The target is the exodeoxyribonuclease 7 small subunit from Bacteriovoracales.

Target sequence: MAKFNFEASMESLENIVKGLETGELSLDESIKNFEQGAKIYKDCKKYLGEVEKKVQVLTDSLEESALDD

Starting minibinder: SKKEIEKLIIFALIVAGADDKEISEIVKAFNEGKSSKDFAAFFKKRAKKLEKLEEAVKNNPKKGALVKVAIRIFKFSIKVLAKQ

Modelled complex:
């Protein structure tokens, strides 16, 4: 099984985001890269959340504000 | 282009921490003809909260780096939505 590598995943995210910001891709290619980036982002966030299970400050703050607006 | 914008909205909401229920409600409103500029304003409010979060976690290098990437992804989506 492949191990999750946070640093490699962050490097991949950085490269994806740079590609989006340059504007050299078509819209369709940009959306495919955006989708891949969102999946990597979700995995990174999940990894950090598992490491920090004892502290849940981040999640409660964002969720409450989003629902009312 | 319409399907592409829908995907962008979904992914931006995932980055901003929305759950499946919130995403479904917002996507439904988009498909019912809400303008993309209305959604850009909504996402701009969310981006301000992400910026405050970045300041709160700046002493955690891994969380700080991830939040910075999230902000850049979210700002890209807002720029695209504003141009539609």

All structures and changes in binding described here were predicted by computation, not measured.

The first design combined V69I, I73L and F76I in the binder's fourth helix and was predicted to stabilize the complex. Ile69 kept the target's Leu13 and added Val17, Leu73 still met Val17 and Phe34, and Ile76 stayed on Leu20 while trading Phe34 for Glu21. These aliphatic side chains may have fitted the hydrophobic surface better as a set, and this became the working design.

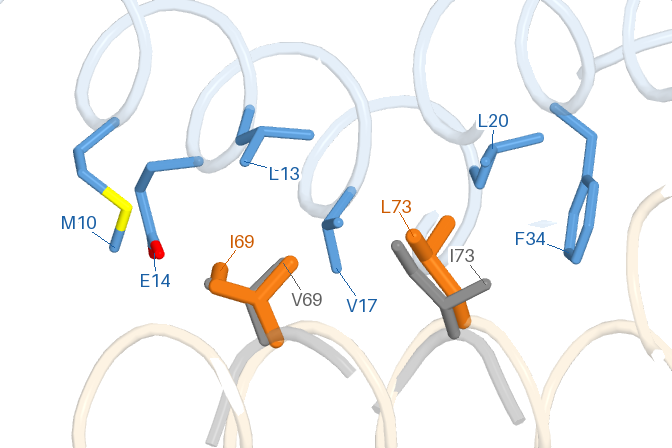
V69I and I73L near the target's Leu13, Val17 and Phe34, with old side chains gray, new ones orange and target residues blue. These views use one predicted model apiece and draw its polar contacts as dashes; only those that persist from model to model count as bonds in the text.

Together, E4K, L8E and G17S were predicted to destabilize the complex severely. Lys4 and Ser17 made no lasting contact, and Glu8 lay against the target's Ile31, whereas Leu8 had met Phe34. Putting a carboxylate on that hydrophobic patch was a plausible cost.

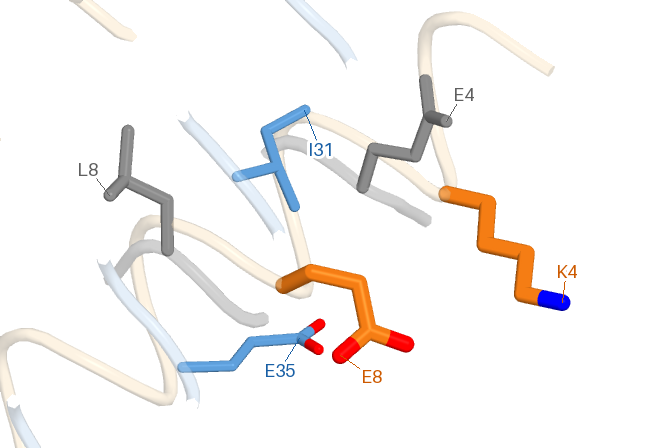
L8E and E4K with the target's Ile31 and Glu35, the old binder overlaid on the new pose.

A12G with R72V was also predicted to be strongly destabilizing. The binder could not be placed reliably, so only the old contacts offered clues. Ala12 had touched the target's Phe34, and Arg72 had rested on Val17 while forming salt bridges to Glu14 and Glu21, which valine cannot do.

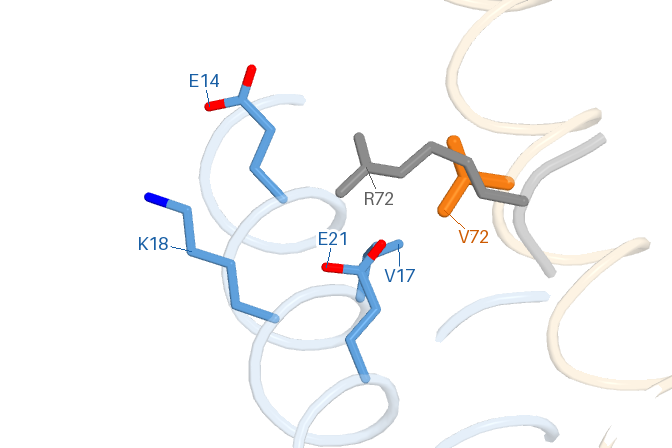
R72V beside the target's Glu14, Val17 and Glu21.

Next came A12N and K63D, predicted to destabilize the complex. Asn12 still reached the target's Phe34, but Asp63 replaced a lysine that had touched Leu48 and paired with Glu52. An attraction thus became a likely repulsion, and the binder shifted its position.

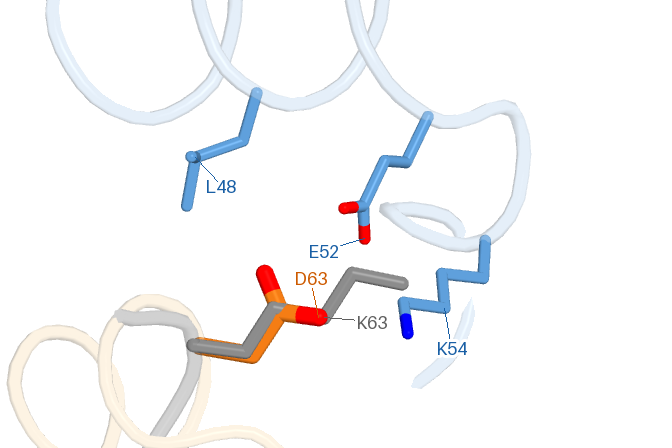
K63D near the target's Leu48 and Glu52, the old binder overlaid on the new pose.

Pairing E4K with R72P brought a large predicted destabilization. This time Lys4 formed a salt bridge with the target's Asp28, but Pro72 kept only Val17 and lost the links to Glu14 and Glu21. That loss, along with proline's tendency to break a helix, probably outweighed the new bridge.

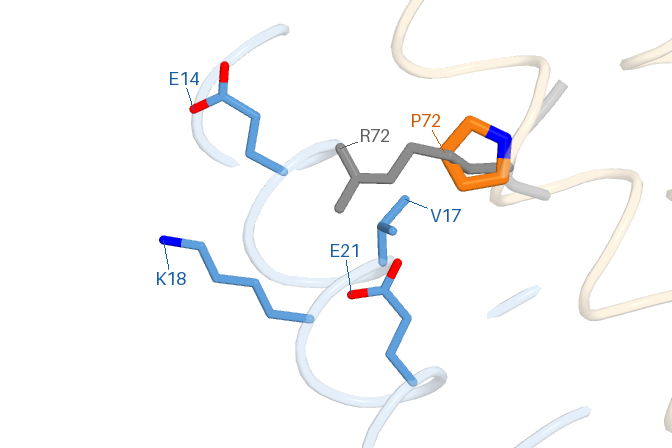
R72P facing the target's Glu14, Val17 and Glu21.

With L8R and K63F, the complex was predicted to be far less stable, and no dependable binding mode emerged. The swaps removed both the leucine against the target's Phe34 and the lysine paired with Glu52, so either could have been responsible.

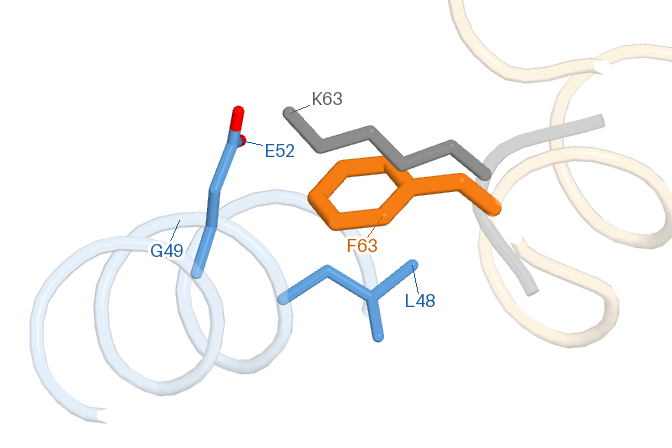
K63F near the target's Leu48 and Glu52.

The design carrying L8M, I76L and S77Y was predicted to destabilize the complex. Met8 spanned the target's Ile31 and Phe34, Leu76 added Phe34, and Tyr77 touched that ring as serine had, while the binder's Ala12 lost it. Crowding around Phe34 was possible, but the contacts gave no clear explanation.

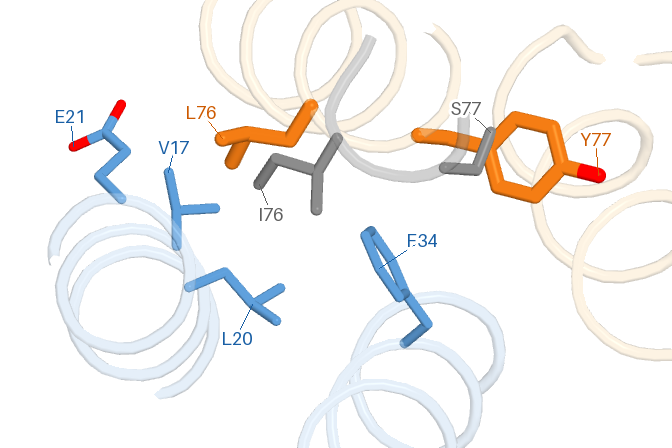
I76L and S77Y with the target's Leu20, Glu21 and Phe34.

E4L and F11N, both in the first helix, were predicted to stabilize the complex. Glu4 had sat close to the target's Asp28, and leucine removed that like-charge pairing while staying on Ile31, which the binder's Leu8 now also reached. Asn11 kept the phenylalanine's partners, Phe34, Glu35 and Ala38, so an aromatic ring seemed dispensable there. Both swaps entered the working design.

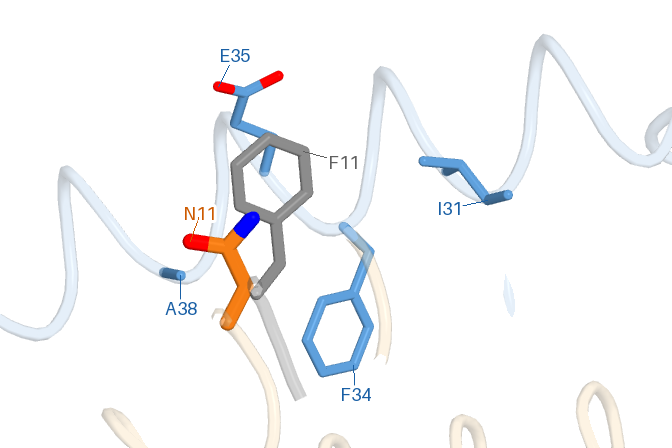
F11N against the target's Phe34, Glu35 and Ala38.

Adding N11P, L73F and Q84L was predicted to lower the complex's stability. Phe73 extended to the target's Gly37 and Ala38, but Pro11 lost Ala38, and Leu84 only grazed Leu27, where glutamine had made firmer contact. Proline may have distorted the first helix, or the larger ring may have fitted poorly.

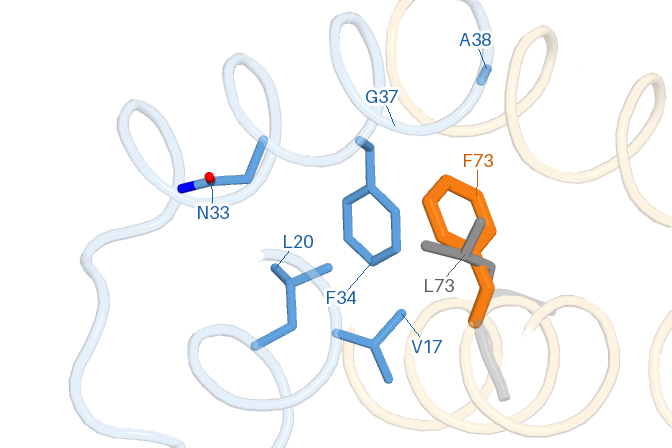
L73F among the target's Val17, Phe34, Gly37 and Ala38.

For L8D with N11E, the prediction was a sharp destabilization. Asp8 gave up the target's Ile31 and Phe34 and sat near Glu35, while Glu11 held no steady contact. This hydrophobic patch with an acidic edge appeared to be a poor place for carboxylates.

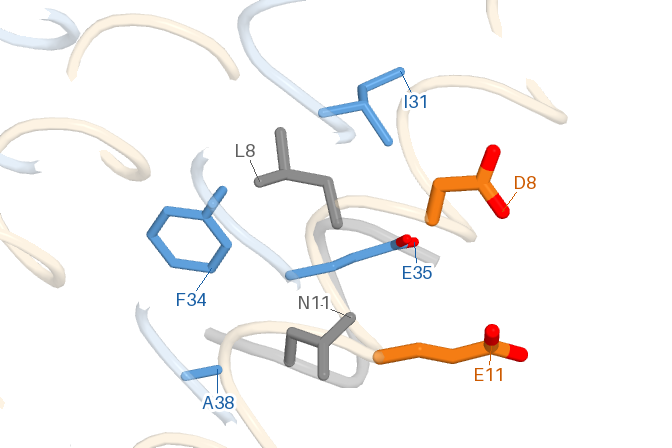
L8D and N11E near the target's Ile31, Phe34 and Glu35.

Three alanines were enlarged in A56L, A65L and A70F, which were predicted to destabilize the complex greatly. Leu56 stayed clear of the target, Leu65 only brushed its Met10, and Phe70 met Tyr41 as alanine had. The extra bulk found no new partners and may have strained the interface or the binder's fold, though the contacts did not show this.

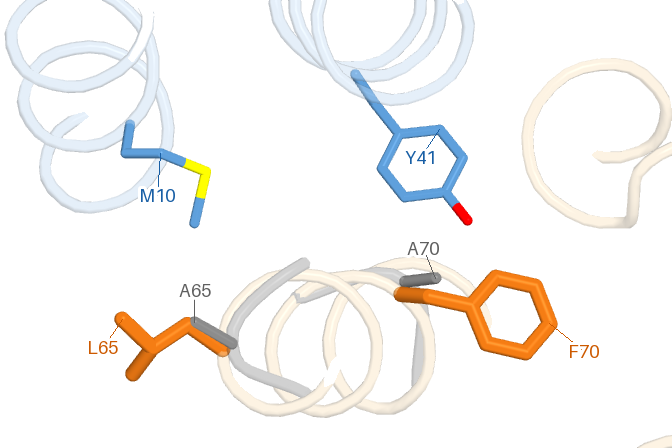
A70F and A65L with the target's Tyr41 and Met10.

K7M and V15I left the predicted stability essentially unchanged. Met7 gave up the lysine's salt bridge to the target's Glu35, while Ile15 added Phe34 to the valine's contacts with Ala38 and Tyr41. Loss and gain may have cancelled, and neither swap was kept.

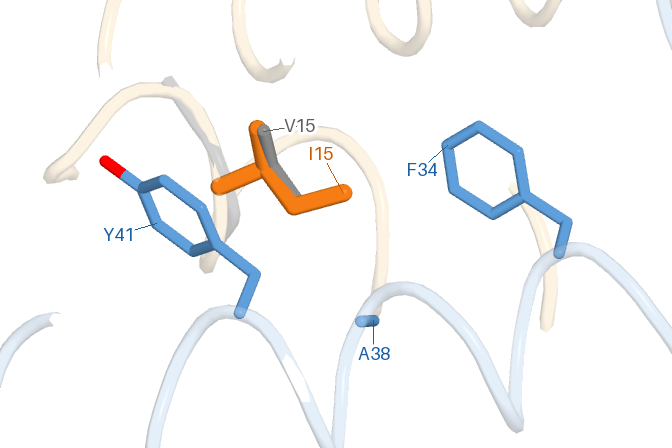
V15I beside the target's Phe34, Ala38 and Tyr41.

The combination of L4I and L73W was predicted to be destabilizing. Ile4 added the target's Leu27, and Trp73 reached Gly37 and Ala38 but left Val17. As in the Phe73 design, the binder's Ala12 lost Phe34 and its Ile69 lost Val17, suggesting that a large ring at position 73 disturbed the surrounding packing.

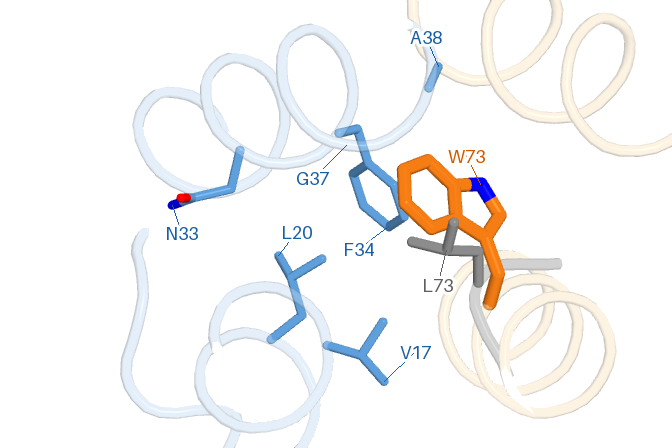
L73W among the target's Val17, Phe34, Gly37 and Ala38.

A design with I5V, L8I and A12I was likewise predicted to destabilize the complex. Val5 lost the isoleucine's faint contacts with the target's Leu27 and Ile31, Ile8 kept Ile31 but not Phe34, and Ile12 lost Phe34 too. These beta-branched side chains apparently reached the ring less well than leucine and alanine had.

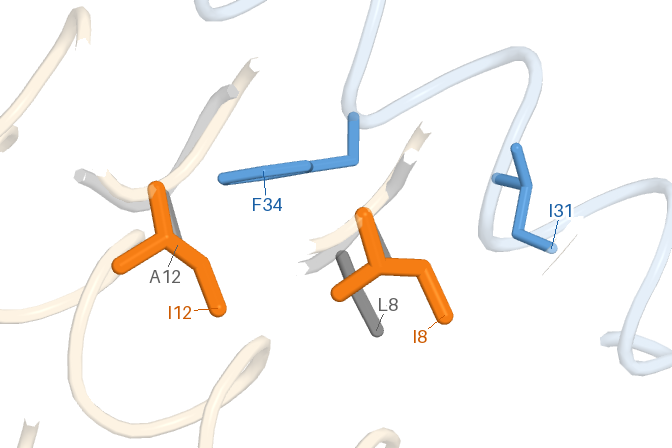
L8I and A12I near the target's Ile31 and Phe34.

A41K, K48A and I71V were predicted to stabilize the complex and were carried into the working design. None of these binder positions steadily touched the target before or after, and the binder's Ile69 even lost the target's Val17. The contacts did not account for the gain, which may have come from the binder's own fold or charge distribution.

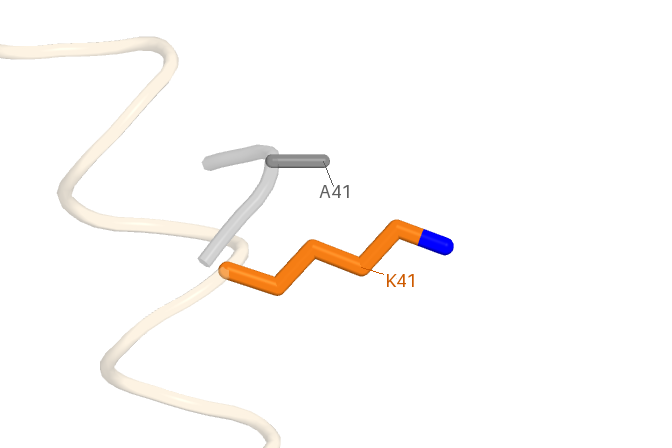
A41K, with no target residue close enough to be drawn.

K3E, A29G and V80I were predicted to have little effect on stability. Positions 3 and 29 stayed off the interface, and Ile80 merely skimmed the target's Ser30 in addition to Leu27, which valine had already brushed. The working design stayed as it was.

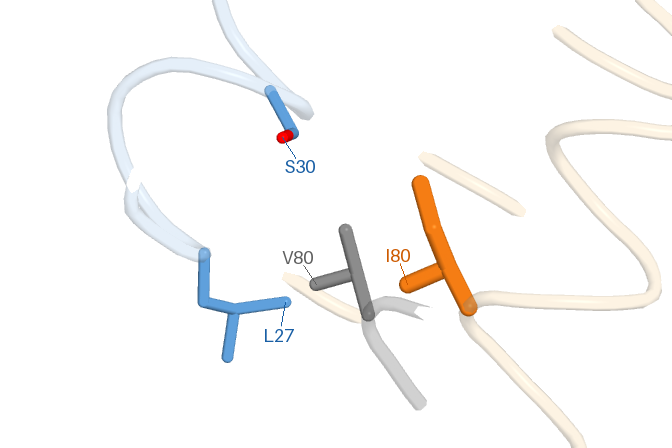
V80I near the target's Leu27 and Ser30.

The best design overall therefore carried E4L, F11N, A41K, K48A, V69I, I71V, I73L and F76I. It was predicted to form a far more stable complex than the starting binder, with a confidently modelled interface.

Final sequence: SKKLIEKLIINALIVAGADDKEISEIVKAFNEGKSSKDFAKFFKKRAAKLEKLEEAVKNNPKKGALVKIAVRLFKISIKVLAKQ

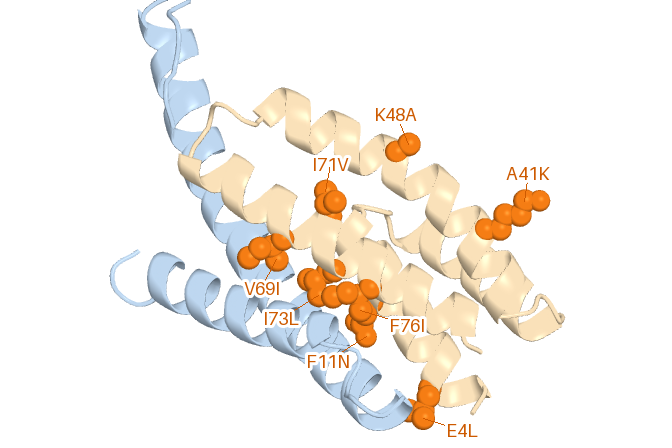
The final complex, with the target pale blue, the binder pale orange and the side chains changed from the start as orange spheres.

Because the swaps always came in groups, the preferences at single positions remain inferences. The predictions favored medium-sized aliphatic side chains along the target's hydrophobic face. In the binder's first helix, that meant Leu4 on the target's Ile31 and Leu8 across Ile31 and Phe34, with a small Ala12 and a neutral Asn11 beside the ring. In the fourth helix, Ile69 covered the target's Met10 and Leu13, Leu73 its Val17 and Phe34, and Ile76 its Leu20. The binder's Leu66, never varied, lay among the target's Met10, Tyr41, Cys44 and Leu48.

Around this core, the predictions favored positive charges opposite the target's glutamates: Arg72 for Glu14 and Glu21, and Lys63 for Glu52. The bridge from the binder's Lys7 to Glu35 seemed more expendable. They disfavored designs with a charge at position 8, acids at 11 or 63, prolines within the binding helices, or aromatic rings at 70, 73 or 77, even where the added bulk touched more of the target.